Scientist: The target is protease synthase and sporulation negative regulatory protein PAI 1 from Mucilaginibacter, possibly just one domain of it, and the binder is a 69-residue minibinder.

Target: MVTIRKCNADDIPLVLDLAIKSYRETYEYLWDDRGDAYVSRFYSKEILEREIAMQGVSYFLVYTDGGAAGYFKTTENTLAPGENKDSLEIDKIYFLSQFKRKGIGKQVMLFIENLARVQHKTQLWLKVMDSSTAIPFYRAHGFTPVKSTRLDYPHMKDEFRVILTFTRRLNVLSSP

Starting binder: SLAEKFGFSEDDIRVLRSYIIQNRDFYKEKFGLDPNISPEELLEQVLESFRSEGQLDQFADKILSIPGQ

Computed backbone of the complex, before any changes:
């Protein structure tokens, strides 16, 4: 049984622990330093405190019978391509490796679809590294690539510098 | 320099510049900028627009952290 719960500030230690572990499991291969600089810089208590207090940004914890399996983040702002008032971004979606391939991702996607419909959104969008093994999952859930962007970060390996923007239209005529 | 003006390191401004230029049509439309704006003016105008809206730090964090999305 999968349980999804919106985070508040008391959840920050758990979210941070899940985020660091899942990031390293998922994306250490992108970096010459195995992601150490990235994790040190962008996975901090201060960032999570700010984001959880921010309107239009929501963090969620995902639980199974085996414990806290992962987390995801949604955003509604218009800071980057793909964002508009009618779209919801899946900003982060991460599971620990021992919880992958157990149908949890499908249940999380259904939750996000319902969240978007309740918020009157007509589109979902996300970014994913073109090397990610998650791409087949997103394609199976109706996402298609609409743009690629080359990234110019220090420490990122030259062969892994492309990120894709994926979008998915939500069928307004579908029942919630 | 624009890095100094907005309080970014040279590495950070390079990442932001590259991203904004690759997505120039979105930012031109979002802020109603001149279709023929130069890349340097585009970078400055985008950063200034986010700063004037109180969103500069949020924007920078979003772009600089893209590989963790």
């Amino acid at each position: 049984m999968v349980t999804i719960r919106k985070c508040n500030a008391d959840d920050i230690p758990l979210v941070l622990d899940l985020a660091i572990k899942s990031y390293r499991e998922t994306y250490e291969y992108l970096w010459d330093d195995r992601g150490d600089a990235y994790v040190s810089r962008f996975y901090s208590k201060e960032i999570l405190e700010r984001e959880i207090a921010m309107q239009g940004v929501s963090y969620f914890l995902v639980y199974t019978d085996g414990g806290a399996a992962g987390y995801f983040k949604t955003t509604e702002n218009t800071l980057a391509p793909g964002e508009n008032k009618d779209s919801l971004e899946i900003d982060k979606i991460y599971f620990l490796s021992q919880f992958k391939r157990k149908g949890i991702g499908k249940q999380v996607m259904l939750f996000i679809e319902n969240l978007a419909r309740v918020q009157h959104k007509t589109q979902l969008w996300l970014k994913v590294m073109d090397s990610s093994t998650a791409i087949p999952f997103y394609r199976a859930h109706g996402f298609t690539p609409v743009k690629s962007t080359r990234l110019d970060y220090p420490h990122m390996k030259d062969e892994f510098r492309v990120i894709l923007t994926f979008t998915r239209r939500l069928n307004v005529l579908s029942s919630p | 320099s624009l890095a100094e003006k907005f309080g970014f390191s040279e590495d950070d401004i390079r990442v932001l510049r590259s991203y904004i230029i690759q997505n120039r049509d979105f930012y031109k439309e979002k802020f109603g900028l001149d279709p023929n704006i130069s890349p340097e003016e585009l970078l400055e105008q985008v950063l200034e627009s986010f700063r004037s809206e109180g969103q500069l730090d949020q924007f920078a964090d979003k772009i600089l952290s893209i590989p963790g999305q």

What is the site like?

Colleague: It spans the target's helical Tyr38, Arg41 and Phe42, strand residues such as Asp91 and Lys127, and loops around Leu79 and Tyr153. The structures are computed, and every gain, loss or tie is likewise an estimate rather than a measurement.

Scientist: The first round is D61R/G68A. Binder Asp61 forms a salt bridge with target Arg50, and Gly68's backbone hydrogen-bonds to target Tyr38, Lys92 and Tyr94. What happens?

Colleague: The variant scores level with the parent, which stays. Arg61 faces a like charge, while Ala68's backbone bonds to target Tyr27 and Lys127. The binder's tail rearranges, perhaps trading contacts evenly.

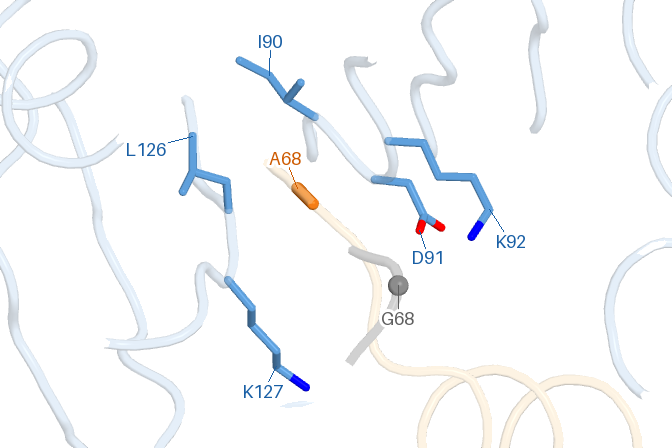
G68A near target Asp91, Lys92 and Lys127, with the old binder overlaid on the new pose, the old side chain gray, the new orange and target residues blue. Each close-up shows one of several predicted models, with close polar atoms joined by dashes; only those that persist from model to model count as bonds in the text.

Scientist: And D12E/Y19Q? Asp12 pairs with target Arg41, and Tyr19 rests against target Pro81 and Thr149.

Colleague: That is a predicted loss. Glu12 keeps the salt bridge, and Gln19 bonds to target Arg150's backbone. A polar bond may be poor compensation for the ring's packing, though either mutation could be responsible.

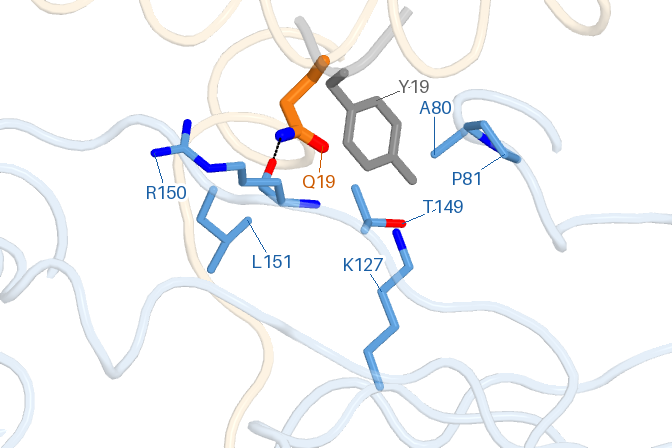
Y19Q beside target Pro81, Thr149 and Arg150.

Scientist: What about D12Y/R14Y/L64W? Asp12 and Arg14 form salt bridges with target Arg41 and Asp152 respectively, and Leu64 touches target Phe42.

Colleague: It is predicted to bind far more weakly. The tyrosines still touch those partners, and Trp64 spreads over target Arg41, Phe42, Tyr153 and Pro154. The extra surface probably cannot repay the lost charge pairing.

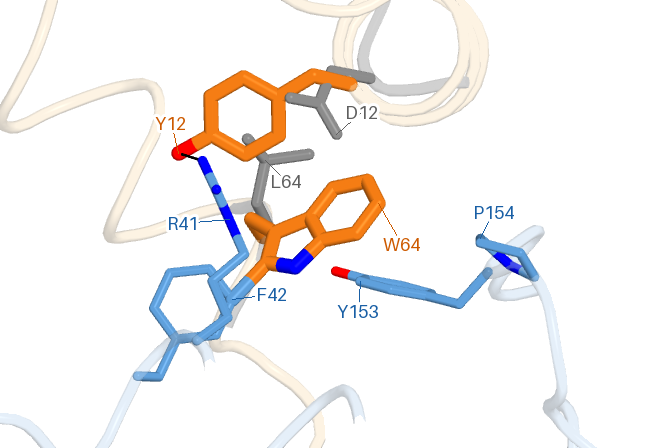
L64W and D12Y with target Arg41, Phe42, Tyr153 and Pro154.

Scientist: Next is F26V/I66F. Phe26 lies on target Ala80 and Pro81, and Ile66 meets target Lys127, Leu151 and Ile163.

Colleague: Predicted binding is essentially unchanged, so the parent stays. Val26 only grazes the target loop, and Phe66 retains target Lys127 and Ile163. The contacts don't explain why thinner packing costs nothing.

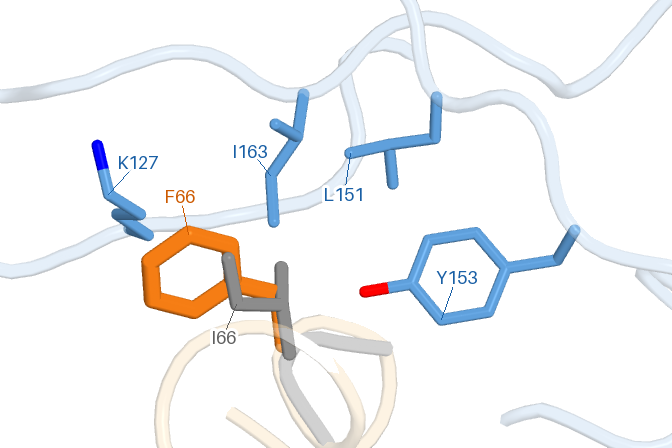
I66F among target Lys127, Leu151, Tyr153 and Ile163.

Scientist: How does K30R/Q69M fare? Lys30 hydrogen-bonds to target Thr78, and the terminal Gln69 leans on target Asp91.

Colleague: It ties with the parent and is set aside. Arg30 finds no steady partner, while Met69 touches target Asp91 and Lys127 and bonds through its backbone to target Tyr27 and Tyr94. Either the changes offset each other or neither matters much.

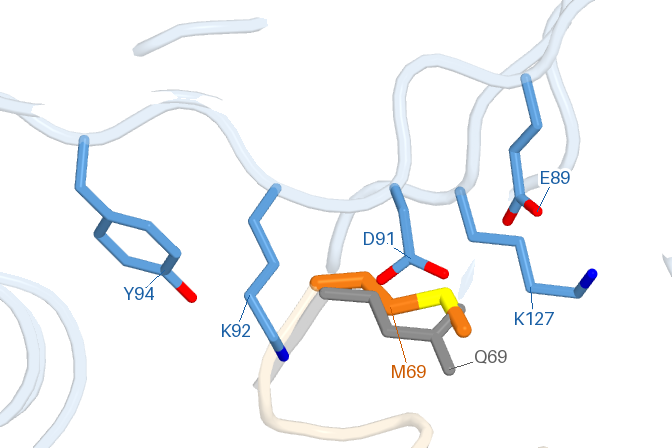
Q69M near target Asp91, Tyr94 and Lys127.

Scientist: Now D61R/P67A. Asp61 pairs with target Arg50. Pro67 sits among target Trp31, Tyr38, Tyr153 and Met156, its backbone bonded to target Tyr23.

Colleague: This is a predicted gain and becomes the parent. Arg61 lies against Arg50 despite their like charges. Ala67 keeps the Tyr23 bond and Tyr153 contact, and binder Ile66 gains packing and a backbone bond with Tyr153. Removing proline's rigid ring may let the tail settle, but neither mutation appears alone.

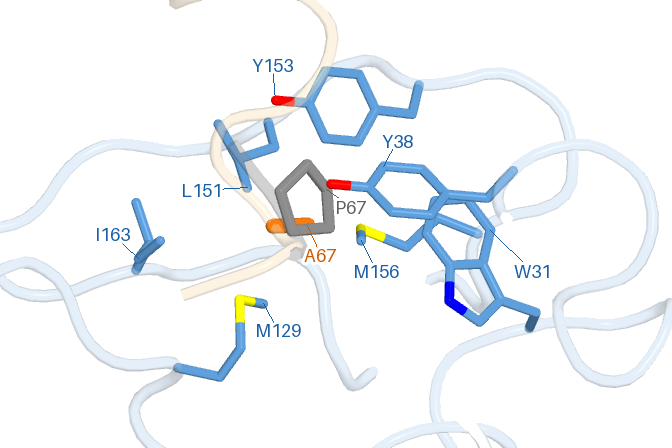
P67A among target Trp31, Tyr38, Tyr153 and Met156.

Scientist: What of L64V/S65I? Both original residues touch target Phe42, and Ser65 also contacts target Tyr38 and bonds to it through the backbone.

Colleague: It scores far below the parent, and no reliable binding mode emerges. Both replacements branch at the beta carbon, which might strain the end of this binder helix or crowd the target's rings.

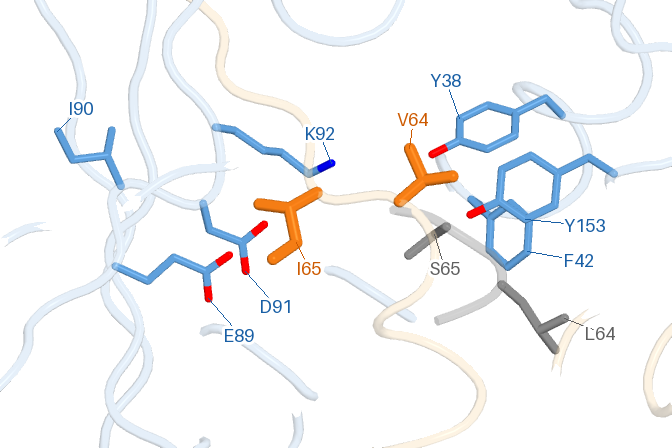
S65I and L64V overlaid on the parent's pose, near target Tyr38 and Phe42.

Scientist: Consider K30E/K62R/I66F. Lys30 bonds to target Thr78. Lys62 touches target Leu79 and Ala80 and pairs with target Glu83 and Glu89. Ile66 meets target Lys127, Leu151, Tyr153 and Ile163.

Colleague: The predicted effect is neutral, leaving the parent in place. Glu30 rests on Leu79, Arg62 touches Thr78 and keeps the Glu89 bridge, and Phe66 occupies much the same spot. The Thr78 bonds and Glu83 bridge look dispensable.

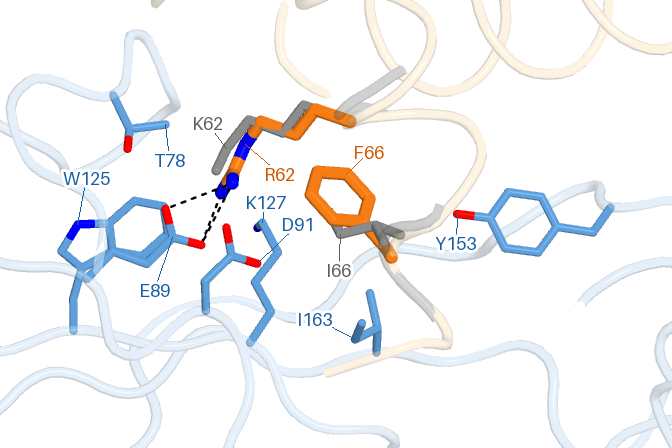
K62R and I66F with target Thr78, Glu89, Lys127 and Ile163.

Scientist: And R14K/I63N? Arg14 pairs with target Asp152, and Ile63's backbone bonds to target Tyr153.

Colleague: They are predicted to destabilize the complex severely. Both interactions survive, so the local contacts don't explain it. Elsewhere, binder Gln22, Tyr27 and Lys30 lose hydrogen bonds. Perhaps polar asparagine supports the binder's own fold less well than isoleucine.

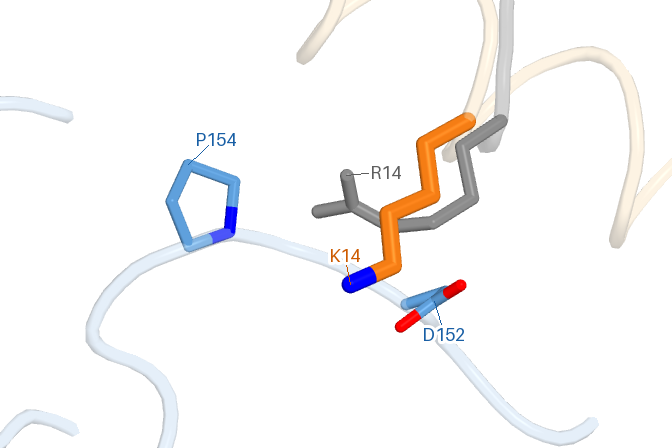
R14K beside target Asp152 and Pro154.

Scientist: Then Q58I/A67M. Gln58 touches target Leu79, while Ala67 contacts target Tyr153 and bonds to target Tyr23 through its backbone.

Colleague: The pair is predicted to diminish binding. Ile58 shifts to target Met54. Met67 reaches target Trp31, Tyr38, Met129, Tyr153 and Met156 but loses the Tyr23 bond. Filling that pocket may displace the backbone, though leaving Leu79 could also cost something.

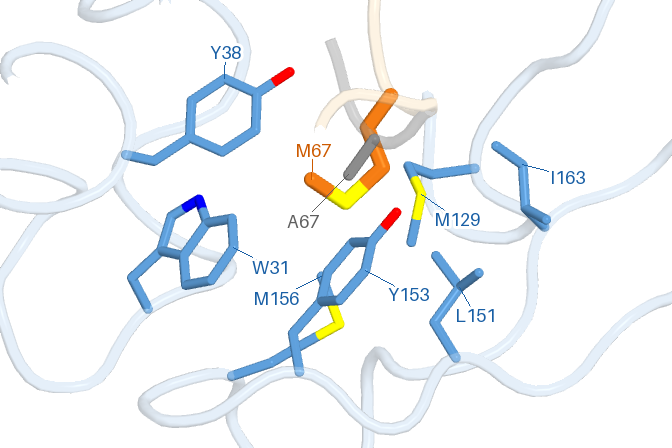
A67M among target Trp31, Tyr38, Met129, Tyr153 and Met156.

Scientist: What does D12A/V15L do? Asp12 has its bridge to target Arg41, and Val15 sits against target Tyr153.

Colleague: The variant scores below the parent. Leu15 still touches Tyr153, but Ala12 has no lasting target contact. The missing salt bridge is a plausible cause, although the larger leucine may contribute.

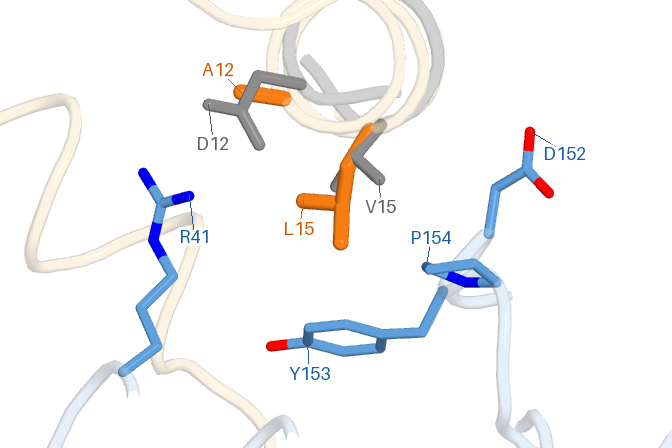
V15L and D12A near target Arg41 and Tyr153.

Scientist: How about V15R/F26H/Q69Y? Val15 touches target Tyr153, and Phe26 covers target Leu79, Ala80 and Pro81. Gln69 contacts target Asp91 and Lys127, with backbone bonds to target Tyr27 and Tyr94.

Colleague: A large predicted loss follows, with no trustworthy placement of the binder. Arginine brings charge to a nonpolar contact, histidine is more polar than phenylalanine, and tyrosine enlarges the tail. Any of these might contribute.

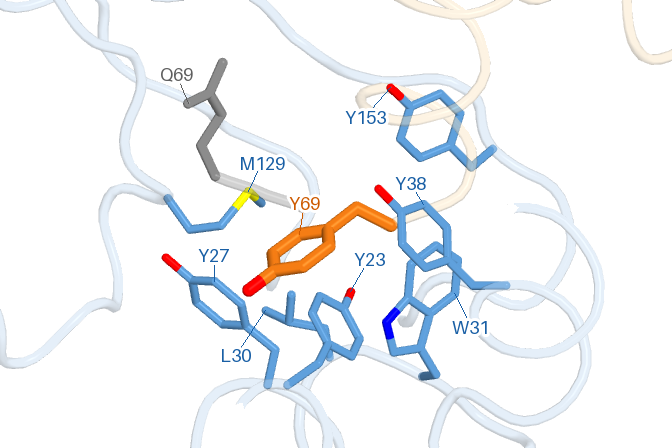
Q69Y overlaid on the parent's pose, near target Tyr23, Tyr27, Trp31 and Tyr38.

Scientist: Take D12Y/K30S. Asp12 pairs with target Arg41, and Lys30 bonds to target Thr78.

Colleague: It falls far below the parent in predicted binding. Tyr12 lies on target Arg41 and Phe42, Ser30 has no steady partner, and binder Lys62 loses several contacts. Since other replacements of Lys30 are tolerated, losing Asp12 is the likelier cause.

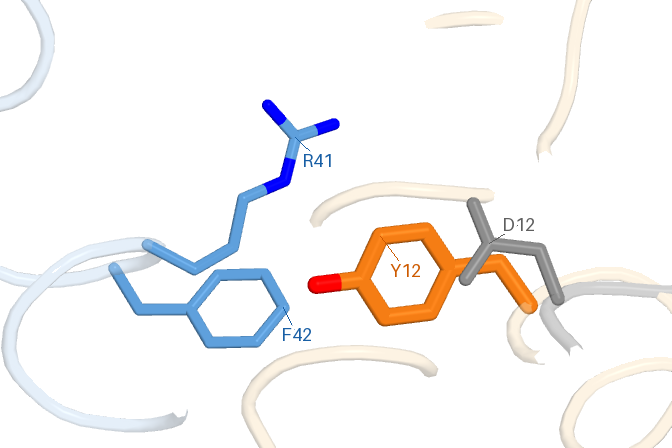
D12Y beside target Arg41 and Phe42.

Scientist: And Y27W/K62I? Binder Tyr27 bonds to target Leu79's backbone. Lys62 touches target Leu79 and Ala80 and pairs with target Glu83 and Glu89.

Colleague: These are predicted to diminish binding sharply, and the binder's position becomes uncertain. Tryptophan may be too bulky here, or isoleucine may suit the acidic surroundings poorly.

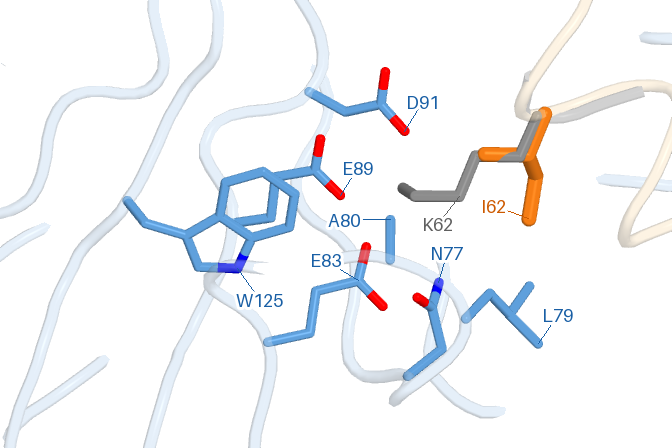
K62I overlaid on the parent's pose, near target Leu79, Glu83, Glu89 and Asp91.

Scientist: What about F26W/K62Q/I66F? Phe26 covers target Leu79, Ala80 and Pro81, Lys62 pairs with target Glu83 and Glu89, and Ile66 meets target Lys127, Leu151, Tyr153 and Ile163.

Colleague: This variant is predicted to bind more tightly and becomes the parent. Trp26 covers the same residues. Gln62 gives up the salt bridges, touching target Thr78 and bonding to Leu79's backbone. Phe66 contacts Thr78, Ala80 and Lys127 and keeps its backbone bond to Tyr153. The three may enclose the Leu79 loop together, since I66F brings no gain in its other combinations.

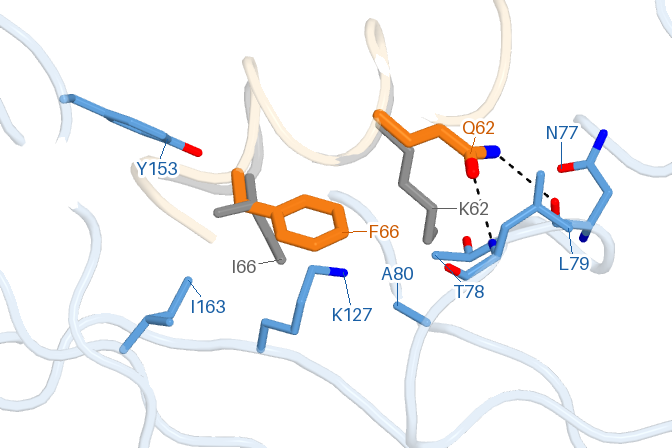
I66F and K62Q with target Thr78, Leu79, Ala80 and Lys127.

Scientist: Now Q58Y/G68A. Gln58 touches target Leu79 and bonds to target Asn77's backbone, while Gly68 only brushes target residues including Tyr23, Tyr27 and Tyr94.

Colleague: That is predicted to destabilize the complex greatly. Tyr58 turns toward target Glu51, Met54 and Val57 and bonds to target Thr75 and Asp91. Ala68's backbone bonds to target Tyr27 and Lys127. Binder Tyr19, Tyr27 and Gln55 also lose contacts with the Leu79 loop. G68A is tolerated earlier, so I suspect the tyrosine loosens that grip.

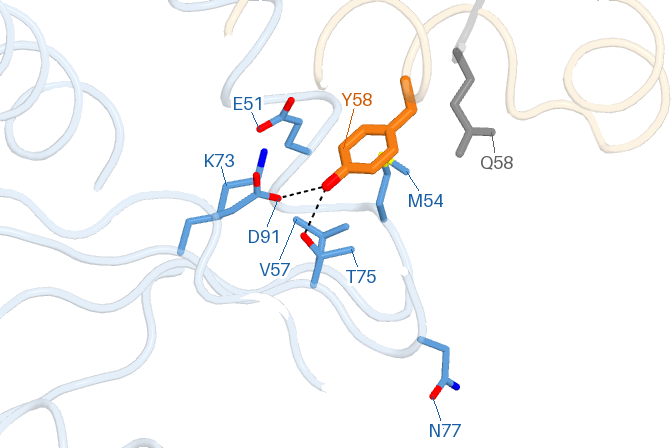
Q58Y among target Glu51, Met54, Val57, Thr75 and Asp91.

Scientist: Which design comes out best overall?

Colleague: The one carrying F26W/D61R/K62Q/I66F/P67A. It scores far above the start, with a confidently predicted interface.

Final binder: SLAEKFGFSEDDIRVLRSYIIQNRDWYKEKFGLDPNISPEELLEQVLESFRSEGQLDQFARQILSFAGQ

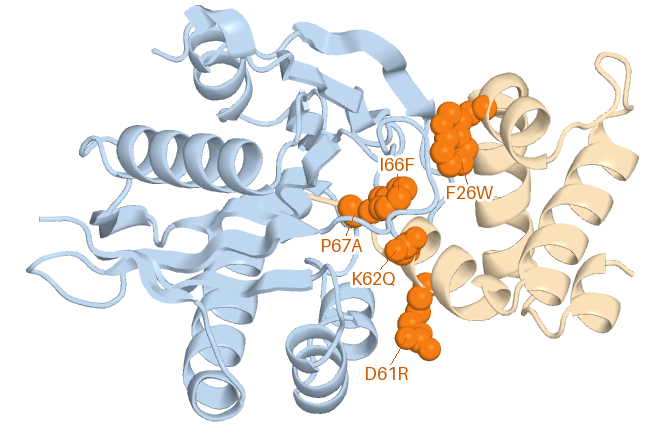
The whole final complex, with the target pale blue, the binder pale orange and side chains that differ from the start as orange spheres.

Scientist: So what does this target want from a binder?

Colleague: The predictions favor surrounding the target's Leu79 loop with aromatic binder residues at 19, 26, 27 and 66, plus glutamines at 58 and 62 that bond to its backbone. They favor Asp12 and Arg14 opposite target Arg41 and Asp152, Val15 against target Tyr153, and Leu64 and Ser65 against target Phe42. A small residue at 67 appears to suit the tail's backbone bonding, while the salt bridges from 61 and 62 seem expendable.

They disfavor replacing Asp12, even with glutamate, putting large nonpolar or aromatic groups at 58, methionine at 67 or asparagine at 63, and combining beta-branched residues at 64 and 65. Every round changes several positions, so each of these preferences remains an inference.